# Mutating a minibinder against chromophore lyase CpcS/CpeS

The target is chromophore lyase CpcS/CpeS from Cyanobacteriota.

Target sequence: MGIVDLQNFFQCCVGDWITERTYHYLSQSLVERSRTTFRVDPITSDLKQRVLDDNQYSAAVSSLEELPGFRLGFHTVSETGEEVSQELRMLFVPQQQQGTTLAGDYLRDRAYEEDRPIVSQFRYDTSCQELLMTTPYTRVVSVDSITLINPELRIRSILNYQRPQAGPLDTLLLAGFGVEQKAC

Starting binder: MSRRSRRRRVELSPFFLSPEGFEELMRLAKEEYAENPGLSPEEYLEIYEEIFEKLDEKHRRRER

All structures and binding effects here are computed, not measured.

## K30->L

Problem: Does K30->L in the binder's second helix favour or disfavour predicted binding?

Solution: It strongly disfavours it, so the starting design remains the parent sequence, the best so far. Lysine forms a salt bridge with target E130, hydrogen-bonds to T147 and lies against I149 and I155. Leucine keeps only I155, probably because it lacks both the reach and the charge.

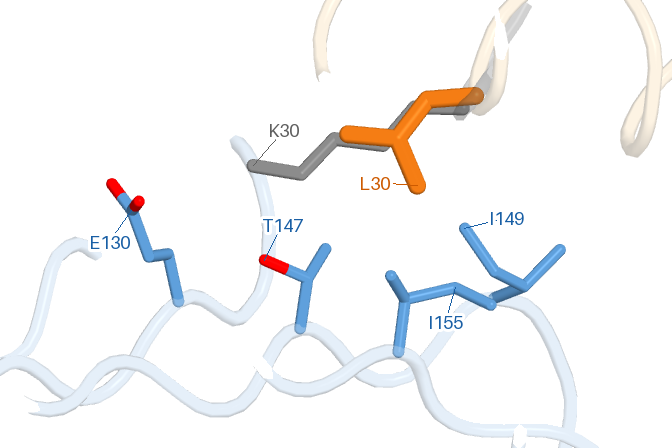
K30->L near target E130, T147, I149 and I155, with the old side chain gray, the new one orange and target residues blue. Throughout, dashed lines are the polar contacts of just the one model drawn; a bond that most other predictions lack is treated as absent in the text.

## R6->D

Problem: Is the R6->D variant a better predicted binder than the parent sequence?

Solution: No, they are on par, and the mutation is dropped. This strand position hydrogen-bonds to target R33 backbone to backbone, which either residue can do.

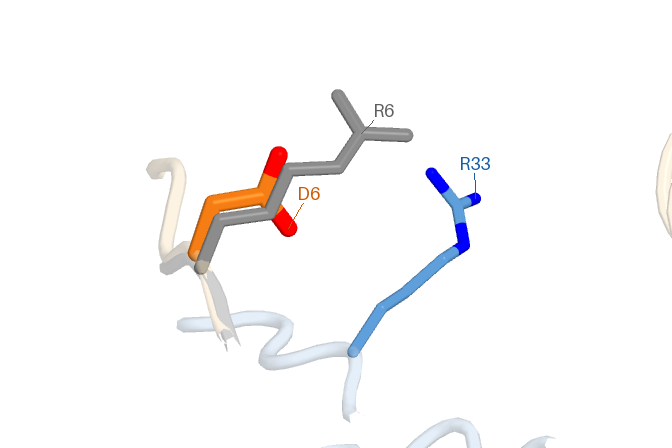
R6->D beside target R33.

## S2->M and E49->K

Problem: Is predicted binding worse or better with S2->M and E49->K?

Solution: Neither, so the parent sequence stays. Methionine contacts target T36, where the loop serine only grazed R35 and V77. In the third helix, lysine replaces a salt bridge to target R33 with like charges. The effects may cancel, or both may be small.

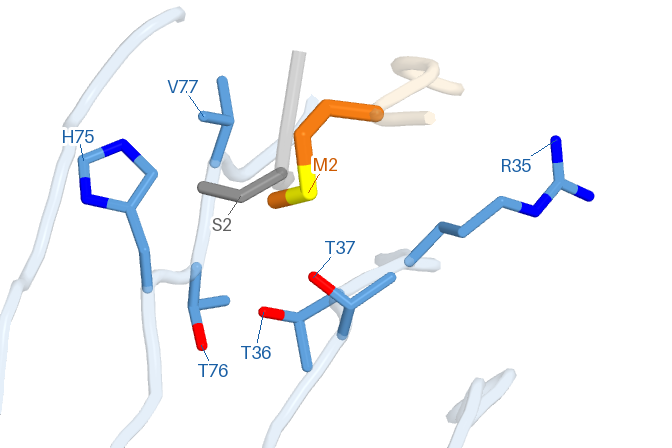
S2->M near target R35, T36 and V77.

## Y48->N

Problem: With Y48->N, is the binder predicted to become less sticky?

Solution: Yes, much less, and the variant is discarded. From the third helix, tyrosine rests against target T22 and F177 and hydrogen-bonds to H24. With asparagine, the complex cannot be placed reliably. The short amide presumably cannot replace the ring's reach and surface.

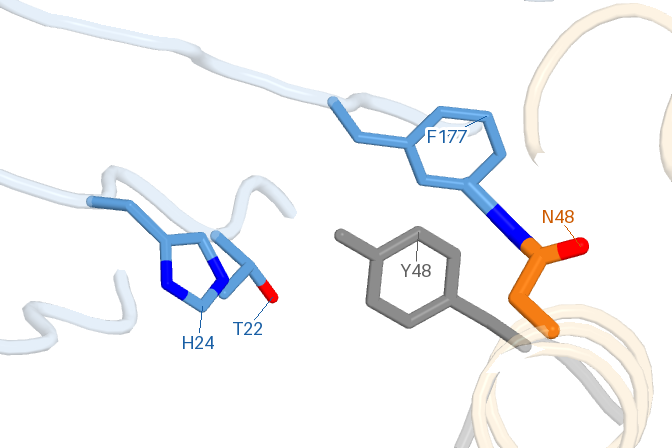
Y48->N near target T22, H24 and F177.

## R8->Y

Problem: Does R8->Y favour or disfavour modelled binding?

Solution: It favours it, and this variant becomes the parent sequence. Tyrosine keeps the strand's backbone hydrogen bond to target V31, adds side-chain contact with that valine and hydrogen-bonds to target R33. An uncharged ring plausibly suits these neighbours, one nonpolar and one positive, better than arginine does.

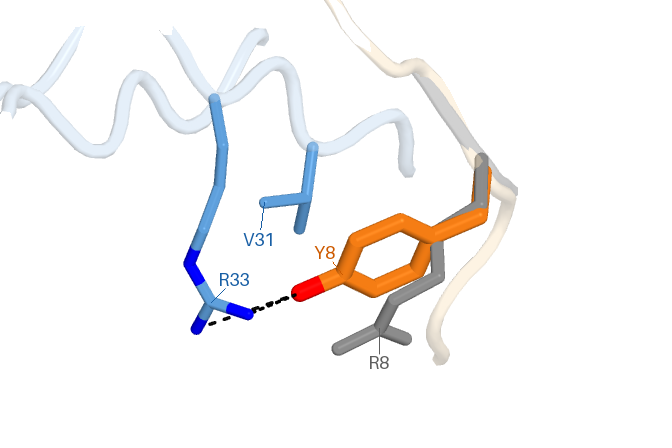
R8->Y beside target V31 and R33.

## R9->K and L17->R

Problem: Is the variant with R9->K and L17->R expected to be the better binder?

Solution: No, it is poorer, and neither mutation is kept. Strand position 9 exchanges a hydrogen bond to the backbone of target Q28 for contact with L30. Position 17, in the first helix, exchanges nonpolar contact with target L26 for a hydrogen bond to its backbone. Either exchange could be costly.

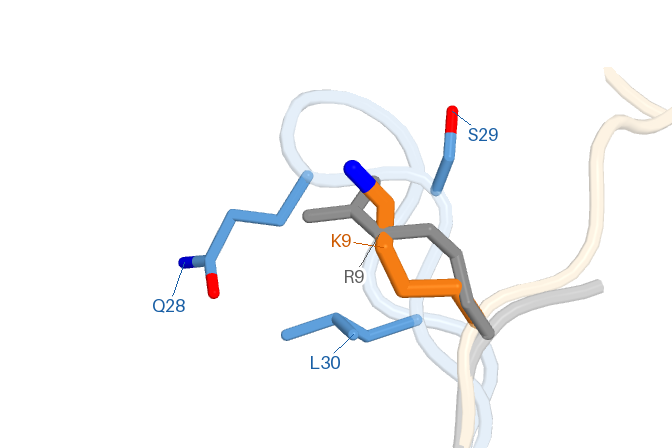
R9->K near target Q28, S29 and L30.

## L12->Y and P41->A

Problem: Is computed binding worse or better with L12->Y and P41->A?

Solution: Better, and both enter the parent sequence. The loop leucine only brushes target H24 and L26, whereas tyrosine lies against both, reaches S29 and hydrogen-bonds to H24. In the third helix, proline touches target Q181, while alanine, which has a free backbone NH, bonds to it through the backbone. Either mutation may contribute, and the gain comes despite binder Y8 losing its bond to target R33.

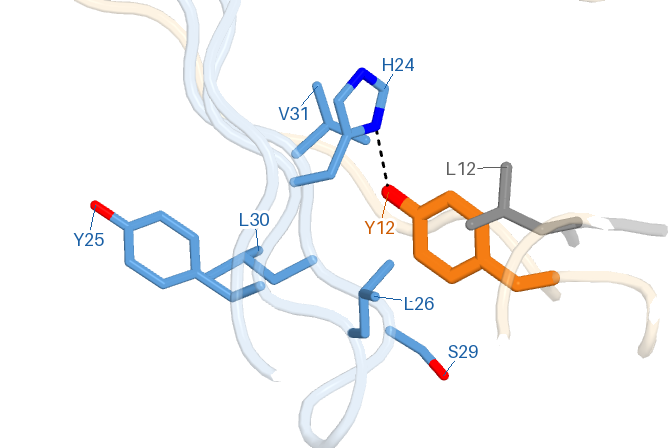
L12->Y near target H24, L26 and S29.

## P19->G

Problem: Does P19->G make the binder less sticky in the prediction?

Solution: No, it becomes stickier, and the mutation is carried forward. The loop gives up proline's contact with target D170, and glycine hardly meets Y161 or L172. However, binder L17 now touches target L26 and makes a backbone hydrogen bond with L172, while binder E23 reaches target L159. A small, flexible residue seems to let its neighbours settle closer.

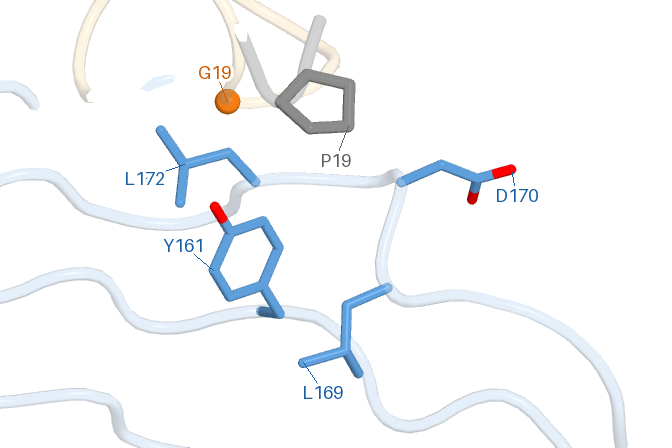
P19->G near target Y161, D170 and L172.

## R6->D on the updated parent sequence

Problem: Does R6->D now favour or disfavour predicted binding?

Solution: It does neither and is left out. Aspartate keeps the backbone bond and removes a positive charge near target R33, to which binder Y8 bonds again. Neither change brings a clear benefit.

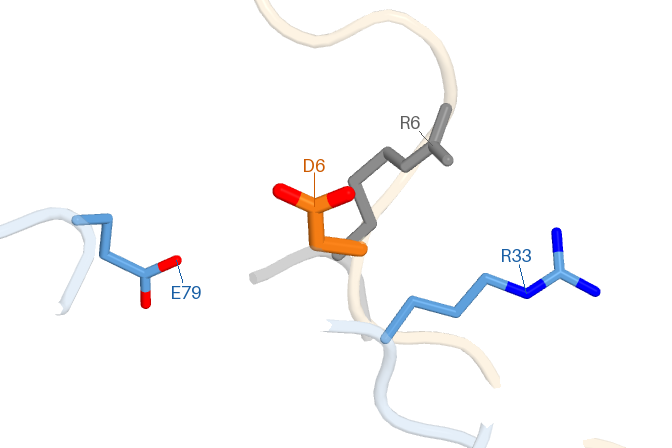
R6->D near target R33 and E79.

## R9->K

Problem: Is R9->K alone expected to give a better binder?

Solution: No, the two are on par, and R9 stays. Lysine loses the bond to the backbone of target Q28 and only skims Q28 and S29, so that bond appears dispensable here.

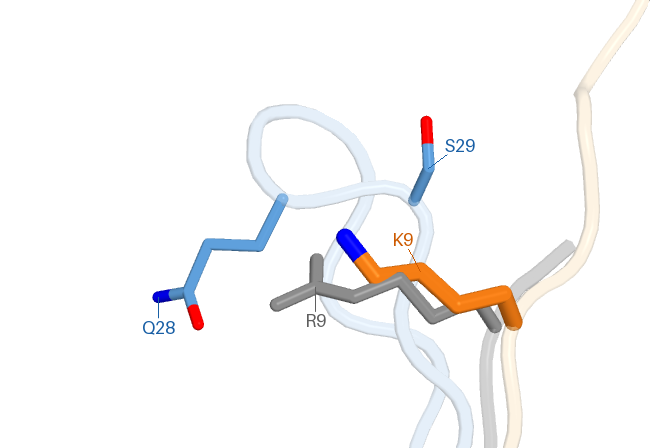
R9->K near target Q28 and S29.

## A34->R

Problem: Is modelled binding worse or better with A34->R?

Solution: It is unchanged, so alanine stays. From the second helix, arginine's longer chain reaches target I149, which alanine scarcely touches. Binder Y33 meanwhile loses target V179, perhaps offsetting the gain.

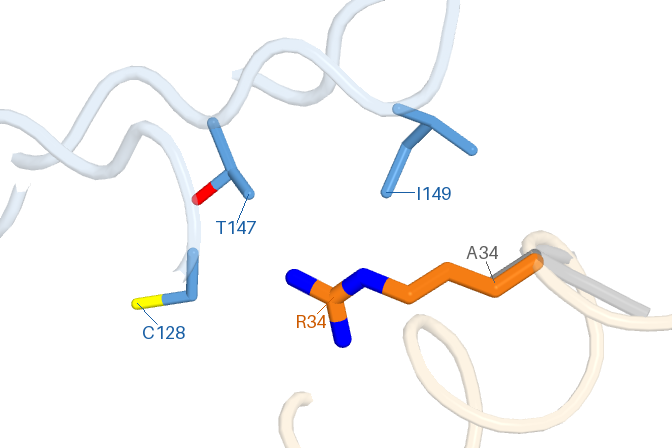
A34->R near target C128, T147 and I149.

## Y33->F

Problem: With Y33->F, is the binder predicted to be less sticky?

Solution: No, it is equally sticky, and tyrosine is retained. Both rings sit against target I155, F177 and V179, suggesting that this nonpolar patch has no need of the hydroxyl. Binder K30 also loses its hydrogen bond to target T147 without evident cost.

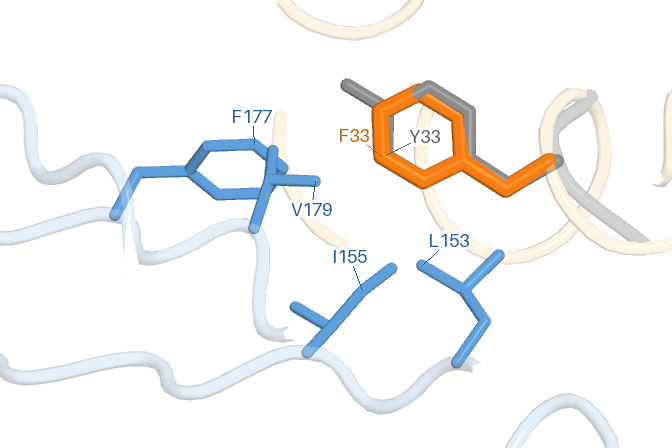
Y33->F among target L153, I155, F177 and V179.

## L17->R

Problem: Does L17->R alone favour or disfavour computed binding?

Solution: It does neither, so leucine stays. Arginine keeps the backbone bond with target L172 and trades nonpolar contact with L26 for hydrogen bonds to S29 and the L26 backbone. R9->K and L17->R are thus each neutral here, so their earlier penalty may reflect the pairing or the older parent sequence.

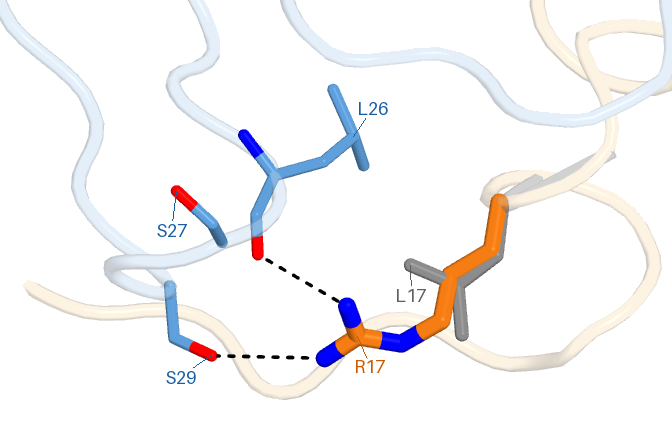
L17->R near target L26, S27 and S29.

## Y12->R

Problem: Is the Y12->R variant the better predicted binder?

Solution: No, it is poorer and is set aside. Tyrosine's contacts with target H24, L26 and S29 vanish, and arginine finds no lasting partner. Binder F22 also loses target H24 and L26, so the tyrosine ring may help organise this patch.

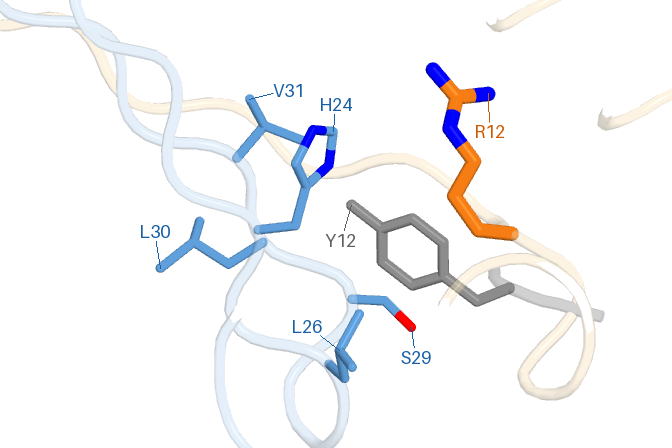
Y12->R near target H24, L26 and S29.

## R6->S

Problem: Is predicted binding worse or better with R6->S?

Solution: Neither, and the parent sequence stands. Like aspartate, serine removes the like charge beside target R33 and keeps the backbone bond. Positive, negative and neutral side chains all fare alike, pointing to a backbone role.

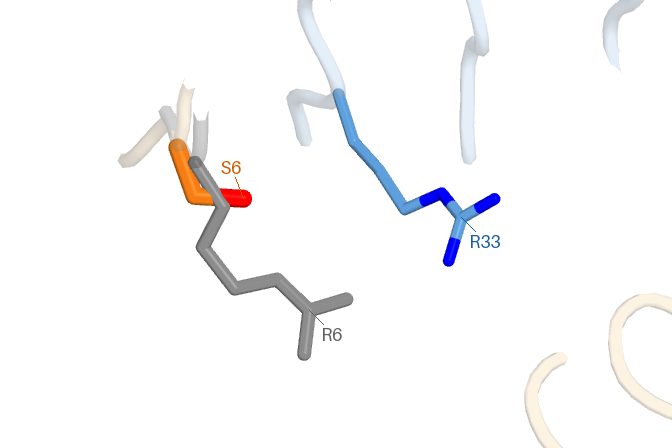
R6->S beside target R33.

## R6->D and E23->K

Problem: Do R6->D and E23->K together make the modelled binder less sticky?

Solution: No, it is just as sticky, and neither is adopted. Aspartate again keeps the backbone bond with target R33. In the second helix, lysine preserves glutamate's contact with target L159 but loses its hydrogen bond to Y161. Binder L17 also loses target L26 and L172, yet the variant tolerates these losses.

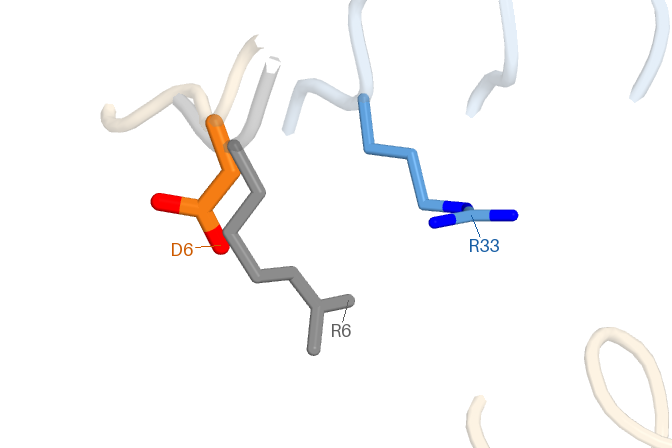
R6->D beside target R33.

## G19->Y

Problem: Does G19->Y favour or disfavour predicted binding?

Solution: It strongly disfavours it, so glycine stays. Tyrosine, like glycine, makes only glancing contact near target Y161 and L172. Binder L17 loses its bond to target L172, and binder E23 loses target L159 and Y161. Similar losses were tolerated in the previous variant, so contacts do not fully explain the drop. Since glycine also beats proline, the loop probably needs small size or backbone freedom.

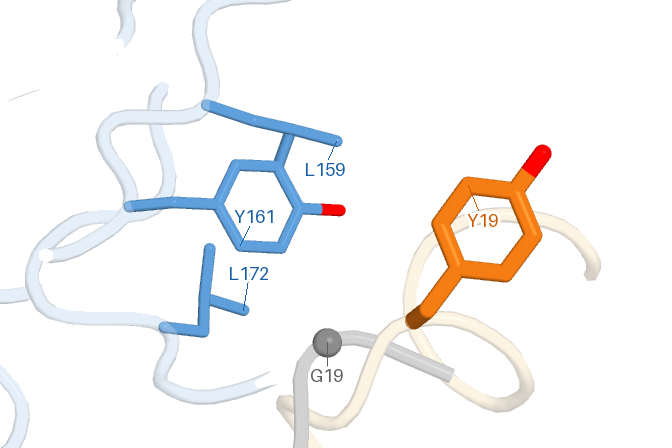
G19->Y near target L159, Y161 and L172.

## What the predictions favour

The best design carries R8->Y, L12->Y, P19->G and P41->A. It has a confidently modelled interface and is predicted to bind far better than the start.

Final binder: MSRRSRRYRVEYSPFFLSGEGFEELMRLAKEEYAENPGLSAEEYLEIYEEIFEKLDEKHRRRER

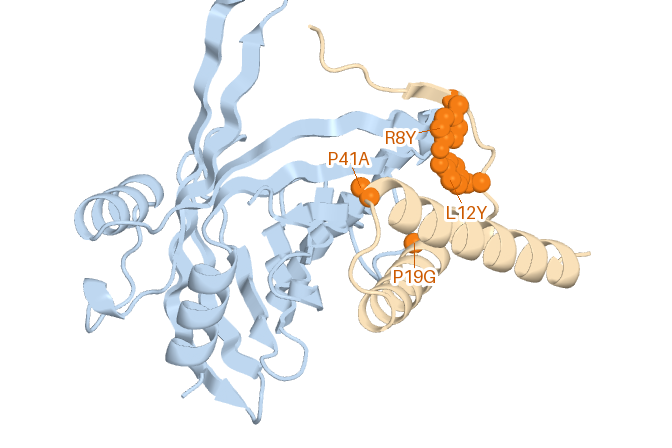
The final complex, with the target pale blue, the binder pale orange and side chains that differ from the start as orange spheres.

The predictions favour a binder strand whose positions 6, 8 and 10 pair through the backbone with target R33, V31 and S29. Side chains matter little at 6, while tyrosine is preferred to arginine at 8, against target V31.

Across the target's sheet, they favour aromatic rings: binder Y12 and F22 by target H24 and L26, binder Y48 by target H24 and F177, and tyrosine or phenylalanine at binder position 33 over target I155, F177 and V179. Binder K30 supplies a long, positive side chain for target E130, and glycine suits the binder's loop at 19.

The substitutions to avoid, on these predictions, are a short nonpolar residue at binder position 30, a small polar one at 48, arginine at 12 and a bulky ring at 19.